# Recognition of an arginine-rich surface on an Alistipes virulence protein

A surface crowded with arginines poses a double problem for a binder, because each side chain offers both a charged tip and a hydrocarbon stem. At this site on a virulence protein from Alistipes, an antibody Fv faced such a cluster, interspersed with glutamates and adjoining a partly hydrophobic strand.

Target: MPTAMESVFTGSITIDGEQVTVRRTAGGEVWLTQLEIARLFGIFEAAVRANIRAIYRSEALRRGRTLRIVHGVELYSLEMIAALAFRLRSLESEAFRRWLLRPAGPEIRLVAIAGEEPVC

Starting Fv: VH: QVQLVQSGAEVKKPGASVKVSCKGSGYTFTAALMHWVRQAPGQRLEWIGEIYPDDDDAKYNQKFKGRVTLTVDISASTAYMELSSLRSEDTAVYYCARELLPGHGYIDIWGQGTLVTVSS VL: DVVMTQSPLSLPVTPGEPASISCRSSQSLLYLFGTNVLNWYLQKPGQSPQLLIYGASNRASGVPDRFSGSGSGTDFTLKISRVEAEDVGVYYCMQDRQLPLTFGQGTKVEIK

This is the structural model for those sequences.
Amino acid sequence: MPTAMESVFTGSITIDGEQVTVRRTAGGEVWLTQLEIARLFGIFEAAVRANIRAIYRSEALRRGRTLRIVHGVELYSLEMIAALAFRLRSLESEAFRRWLLRPAGPEIRLVAIAGEEPVC
Amino acid sequence: QVQLVQSGAEVKKPGASVKVSCKGSGYTFTAALMHWVRQAPGQRLEWIGEIYPDDDDAKYNQKFKGRVTLTVDISASTAYMELSSLRSEDTAVYYCARELLPGHGYIDIWGQGTLVTVSS
Amino acid sequence: DVVMTQSPLSLPVTPGEPASISCRSSQSLLYLFGTNVLNWYLQKPGQSPQLLIYGASNRASGVPDRFSGSGSGTDFTLKISRVEAEDVGVYYCMQDRQLPLTFGQGTKVEIK
């Protein structure tokens, strides 16, 4: 967990049972360390590191968009955190996946109203 | 002051290899990606590849399939690009350029360029 | 590969007049949370490229207010409100949505 590295926090995520709370910076961002991600998903940091490396080697995500280094500390974006949630096996990663996939937006409602058979 | 200083111009014959160096100063070398980009006379800029110095992970434009190798020497804060099996169409100015990882995700500082001339 | 297409390729201008450069991508450059991953560079004669605009609309440090970027998705514009003699050179758009990173053809701005 980064200590007051700056007056603006890098965001945070908490998972309590099935409830996911995301607090974003003023710019709408969330950046977490490997240790924070490990705590978030209830897994070993070594597993987080291994999956991050696998994601980058597959080119599914680009370091320039998902990795920050601030005062020597590696921070990973919400996009990387989300990608990890789909690779990891824990109650917390499952809760986070459900949070990401929750119903939202007019496109989902439009399909439901317009068709008794989904267009998707 | 952040600087990227490249090795001097090279004249090579077809079939040879060239290795261009790029020394970074004024920033933490492992806190950035290093890109290589070339520009043939009268042509657009062309991305060759990128390398993350801290874990020796390089990504390449498939156009250069098997002919380019990117490496780093962290202790010397120096990146290298080696291009083999040179052809006359490889005559170009080769740039190194950094992508700093604290939050922006874009190439911001370029080296002065290294002219590589391939002629018989 | 994402193809980047600029127009015009040559732009003669009179100092003090506005200029506008278009860049179009073959795929949407819209990224998560509404960001567009498109950058603009200027390469002055005999020099290395320098960053002007990142994220479609953000001026890099030290770039004069007369430069502005706009657009979203596949269509982007760089505007110079009042061209100065020092603005001559070749302007490139570049996408960093996916590898390989790709540049437009360039727009050569010169004084007529």

All structures and effects on binding were computational judgments of a predicted interface, and none was measured. Binder residues carry H: (heavy chain) or L: (light chain), target residues have no prefix, and numbering is sequential along each chain. Each candidate was built on and compared with the reference, the best design up to that point.

1. Isoleucine was put in place of L:Leu99, a CDR-L3 residue that grazed Glu59 and Arg62. The resulting binder matched the reference in predicted binding and was set aside. Isoleucine rested against Glu59 and L:Leu101 met Arg62, but exchanging similar hydrocarbons apparently mattered little.

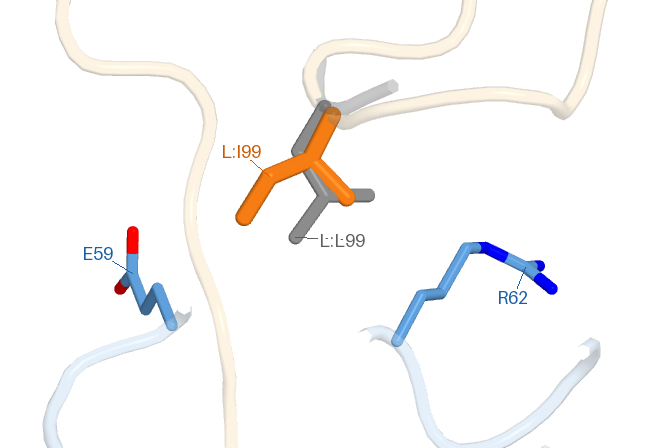
Isoleucine (orange) in place of L:Leu99 (gray), with target residues Glu59 and Arg62 in blue. The close-ups each come from a single predicted structure, whose polar contacts are dashed; some don't hold up in repeat predictions, and the text doesn't count them.

2. Tyrosine took the place of H:Asp57 in CDR-H2, which formed salt bridges with Arg57 and Arg63. Introducing it was predicted to lower binding, so aspartate stayed. The ring lay against Arg57 and H:Lys59 paired with Glu59, probably too little to repay the lost carboxylate.

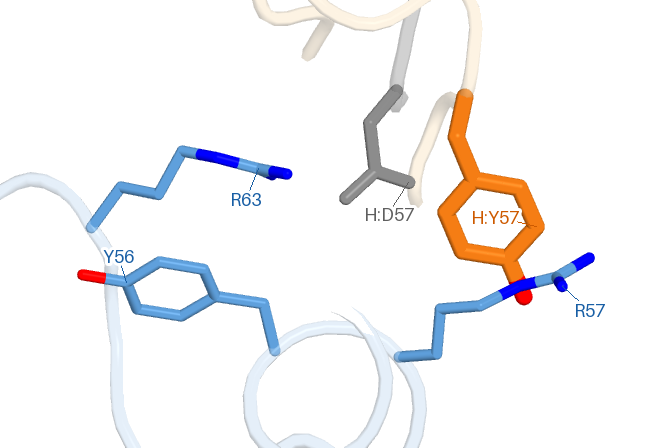
Tyrosine in place of H:Asp57, with Tyr56, Arg57 and Arg63.

3. Proline was put in place of H:Gly103 in CDR-H3, whose backbone hydrogen-bonded to Arg68. Predicted affinity improved, and this candidate became the reference. Proline leaned on Arg68 and neighboring H:Pro102 gained contact with Trp31, Gly64 and Arg65, although some CDR-H1 and CDR-H2 contacts lapsed. The ring may have steadied the loop in a better-fitting shape.

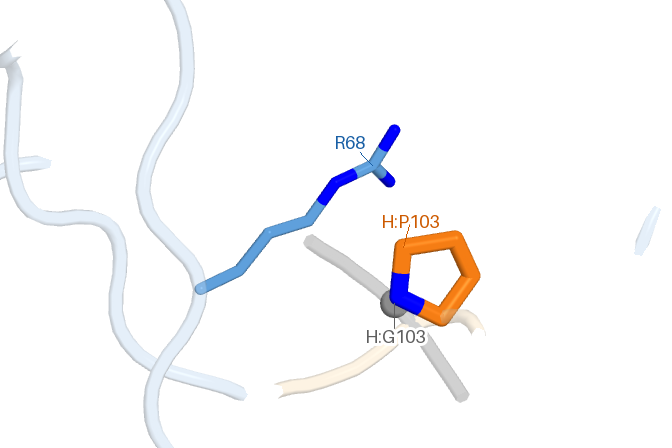
Proline in place of H:Gly103, with Arg68.

4. This candidate had arginine in place of H:Glu99, glycine in place of H:Pro103 and alanine in place of H:Gly105. These CDR-H3 residues had, respectively, paired with Arg62 and Arg65, touched Arg68, and made a backbone hydrogen bond to Arg65. The combination was neutral for predicted binding and was not kept. H:Arg99 met Gly64 but faced like charges, glycine bonded to Arg68, and alanine kept the Arg65 bond while touching Arg68. The contacts did not explain why reversing the charge was tolerated.

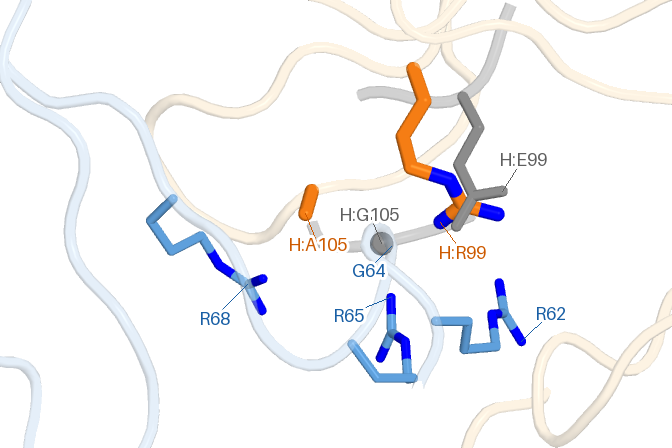
Arginine in place of H:Glu99 and alanine in place of H:Gly105, with Arg62, Gly64, Arg65 and Arg68.

5. Tyrosine stood in place of H:His35, a CDR-H1 residue in marginal contact with Arg62. Against the reference, the variant lost on computed affinity. Tyrosine hydrogen-bonded to Arg62, while the salt bridge from H:Glu99 to that arginine disappeared. The larger ring may have disturbed the surrounding polar network.

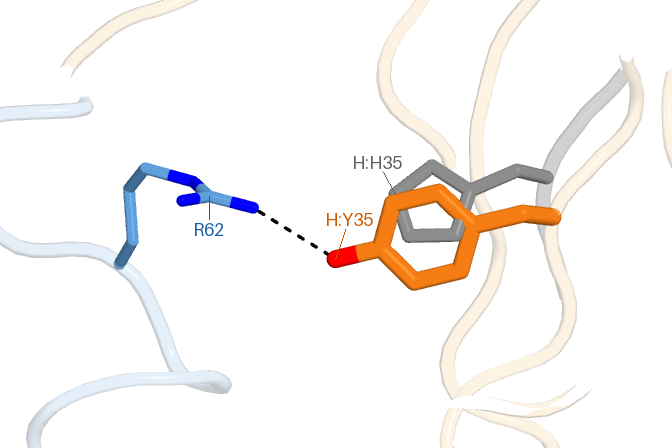
Tyrosine in place of H:His35, with Arg62.

6. Glutamine was put in place of H:Asp57, which in this reference lay along Arg63 and paired with its charge. The binder carrying it was predicted to underperform the reference. Glutamine hydrogen-bonded to Arg63 and the backbone of Arg57, suggesting that neutral hydrogen bonds could not stand in for a negative charge here.

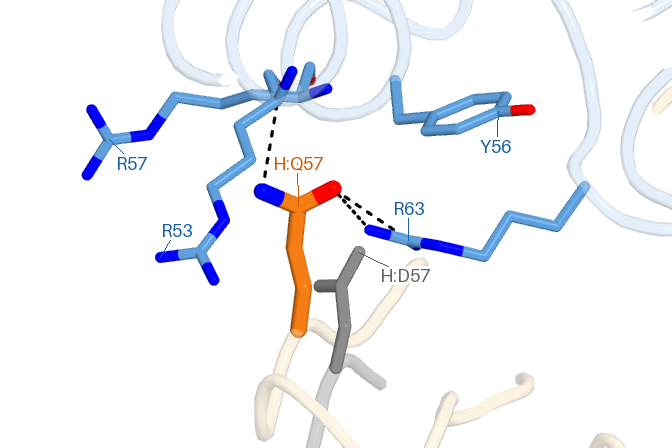
Glutamine in place of H:Asp57, with Arg53, Tyr56, Arg57 and Arg63.

7. Threonine in place of H:Leu101 in CDR-H3 came with methionine in place of L:Arg97 and asparagine in place of L:Leu99 in CDR-L3. H:Leu101 had touched Arg63, Leu67 and Ile69, L:Arg97 had no steady partner, and L:Leu99 had touched Arg62. Introducing the set lowered modelled binding. Threonine stayed on the strand and bonded to the Ile69 backbone, methionine brushed Arg62, and asparagine hydrogen-bonded to it. Lost hydrophobic surface was a plausible cause, though no single replacement could be blamed.

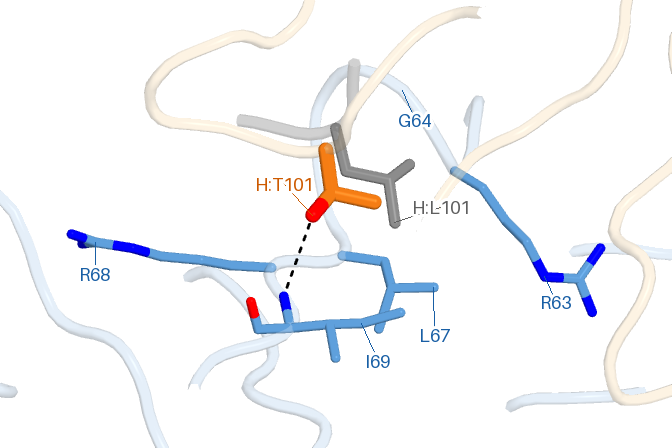
Threonine in place of H:Leu101, with Arg63, Leu67, Arg68 and Ile69.

8. Serine took the place of H:Asp55, another CDR-H2 salt-bridge partner of Arg63. Predicted affinity was essentially unaltered, and the reference stood. Serine scarcely reached Arg63, so this bridge appeared dispensable, perhaps because H:Asp57 already served the same arginine.

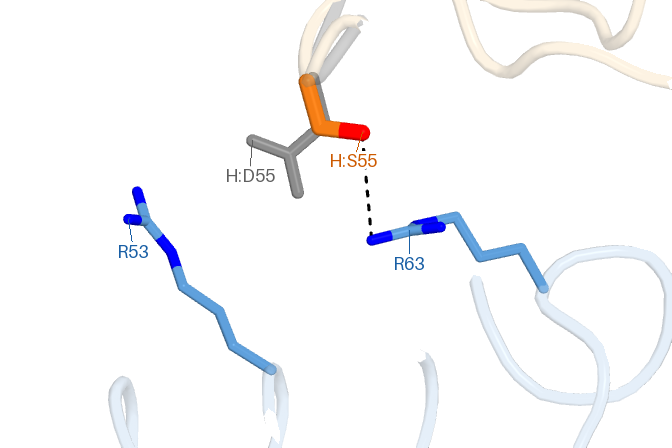
Serine in place of H:Asp55, with Arg53 and Arg63.

9. Arginine was put in place of H:Gly105, whose backbone bonded to Arg65. The replacement was strongly unfavorable for predicted binding. No reliable bound arrangement emerged, so new contacts could not be assigned. A long cationic side chain probably found too little room and too much positive charge.

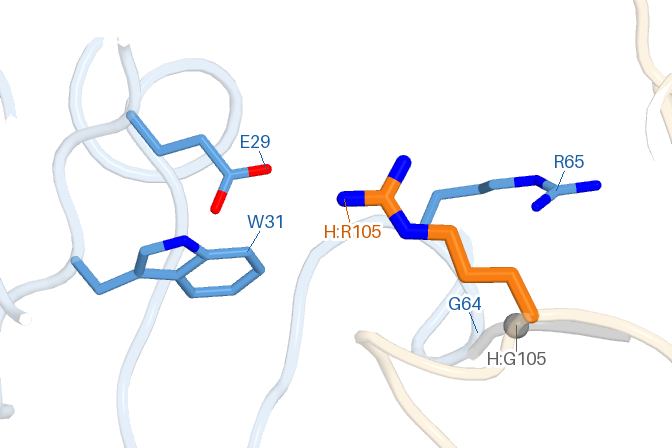
Arginine in place of H:Gly105, with Glu29, Trp31, Gly64 and Arg65.

10. Alanine in place of H:Gly105 was combined with tyrosine in place of L:Phe33 in CDR-L1 and glutamate in place of L:Asp96 in CDR-L3. The glycine backbone and the aspartate had engaged Arg65, while the phenylalanine skimmed Arg24 and Gly28. Against the reference, the variant tied on expected affinity and was not retained. Alanine preserved the backbone bond, tyrosine remained peripheral, and glutamate paired with Arg62 instead. Trading one arginine for another may have been an even exchange.

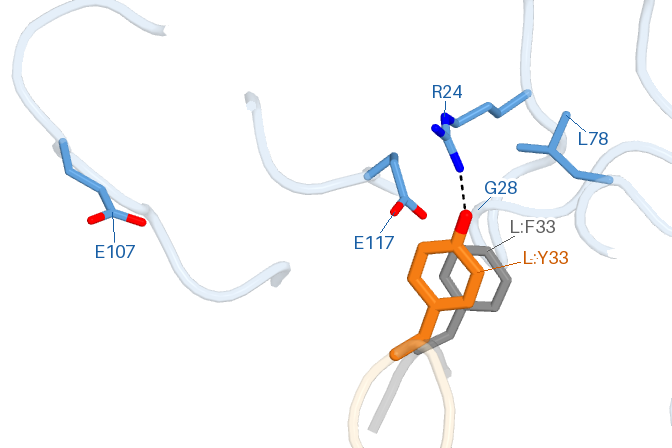
Tyrosine in place of L:Phe33, with Arg24, Gly28 and Leu78.

11. Arginine stood in place of H:Asp57, the partner of Arg63. This binder fell far below the reference in predicted binding and could not be placed on the target with confidence. Repulsion near Arg57 and Arg63 was the likely reason, consistent with the smaller penalties for uncharged tyrosine and glutamine.

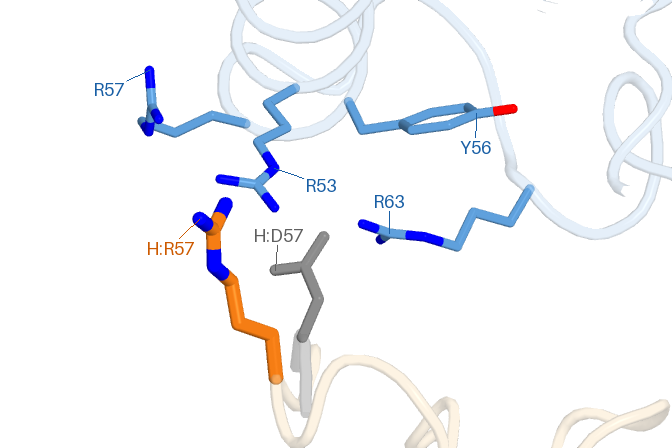
Arginine in place of H:Asp57, with Arg53, Tyr56, Arg57 and Arg63.

12. Lysine was put in place of H:Asp54 in CDR-H2, which sat near the like charge of Glu74. Introducing it raised predicted binding, and the candidate became the reference. Lysine lay against Glu74 and bonded to the Gly72 backbone, while H:Tyr52 regained a hydrogen bond to Glu74. Relief of repulsion probably contributed, although H:Asp55 now approached that glutamate.

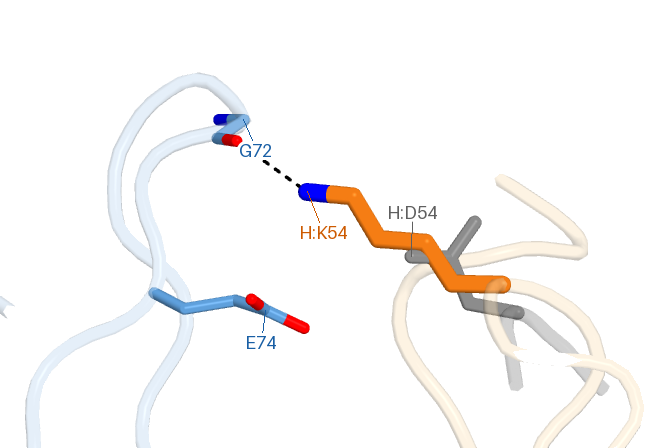
Lysine in place of H:Asp54, with Gly72 and Glu74.

13. Tyrosine in place of H:Leu33 in CDR-H1 accompanied aspartate in place of H:Leu100 and serine in place of H:Leu101 in CDR-H3. H:Leu33 had rested on Arg63 and H:Leu101 on Leu67 and Ile69, whereas H:Leu100 had no lasting target contact. Predicted affinity was severely compromised, and no dependable complex was obtained. Stripping hydrophobic cover from the strand may have contributed, as in candidate 7, but the replacements were not tested separately.

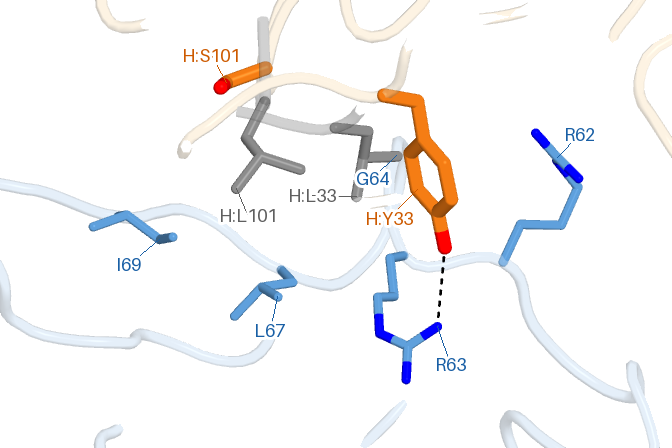
Tyrosine in place of H:Leu33 and serine in place of H:Leu101, with Arg63, Leu67 and Ile69.

14. Alanine took the place of H:Pro102, which nestled among Trp31, Gly64, Arg65 and Leu67. The replacement was neutral for computed binding, and the reference was unchanged. Alanine still touched Trp31 and Arg65 and made main-chain hydrogen bonds with Gly64 and Leu67. Its backbone NH, which proline lacks, may have offset the loss of the ring.

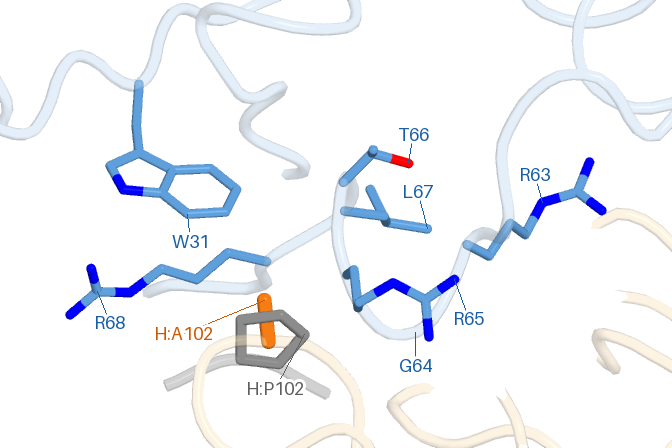
Alanine in place of H:Pro102, with Trp31, Gly64, Arg65 and Leu67.

15. Alanine in place of H:Pro102 was joined by glutamate in place of L:Tyr31 and aspartate in place of L:Val37, the latter two in CDR-L1. All the old residues had touched Arg65, and the tyrosine had also bonded to Glu79. Against the reference, this variant won on predicted affinity and was adopted. The alanine backbone bonded to Arg68, aspartate lay against Arg65, and glutamate sat near the like charge of Glu79. Since alanine alone had been neutral, the gain presumably required one or both light-chain replacements. Added negative charge around Arg65 may have helped, but neither acid formed a salt bridge, and the contacts left the cause uncertain.

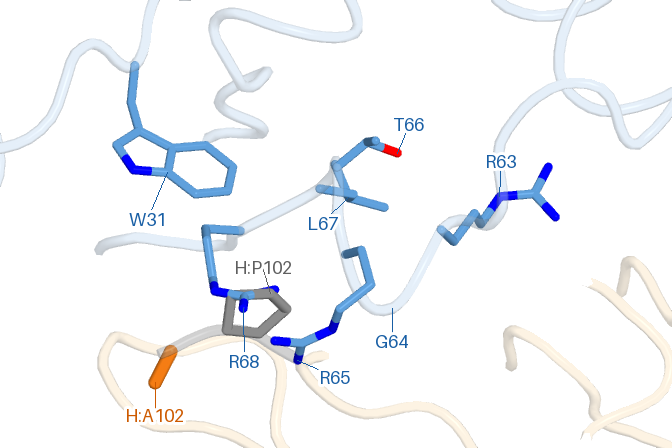
Alanine in place of H:Pro102, with Trp31, Arg65, Leu67 and Arg68.

Candidate 15 was the best overall, with a confidently modelled interface and far better predicted binding than the start. It carried H:Lys54, H:Ala102, H:Pro103, L:Glu31 and L:Asp37.

Final Fv: VH: QVQLVQSGAEVKKPGASVKVSCKGSGYTFTAALMHWVRQAPGQRLEWIGEIYPKDDDAKYNQKFKGRVTLTVDISASTAYMELSSLRSEDTAVYYCARELLAPHGYIDIWGQGTLVTVSS VL: DVVMTQSPLSLPVTPGEPASISCRSSQSLLELFGTNDLNWYLQKPGQSPQLLIYGASNRASGVPDRFSGSGSGTDFTLKISRVEAEDVGVYYCMQDRQLPLTFGQGTKVEIK

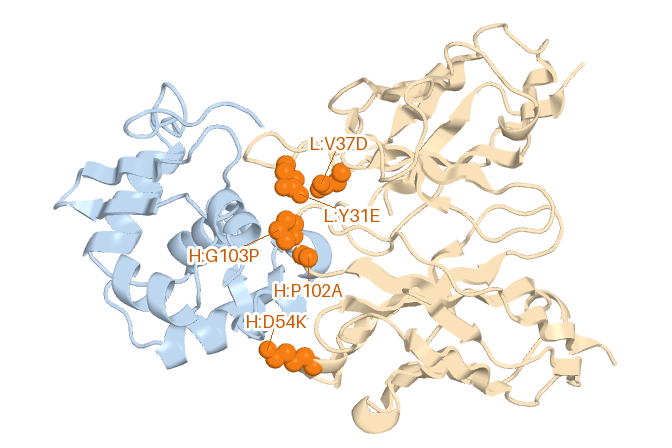
The whole final complex, with the target pale blue, the binder pale orange and side chains that differ from the start as orange spheres.

The predictions favored acids facing the arginine cluster and hydrophobic side chains over the strand. The clearest preference was for aspartate at H:57, opposite Arg63. H:Glu50 and H:Glu99 paired with Arg62, though not every salt bridge proved necessary, and the CDR-L1 acids were supported only in combination. H:Tyr52 and H:Leu101 covered Leu67 and Ile69, while L:Phe33 finished against Leu78, Leu100 and Ile108. Proline was favored at H:103, where it finally met Met5, Val8 and Phe9, and lysine was preferred to aspartate at H:54, near Glu74.

The predictions argued against neutral or positive residues at H:57, tyrosine at H:35, and combinations that made H:101 polar. They also favored keeping H:105 small, since alanine was tolerated there in combination whereas arginine was heavily penalized.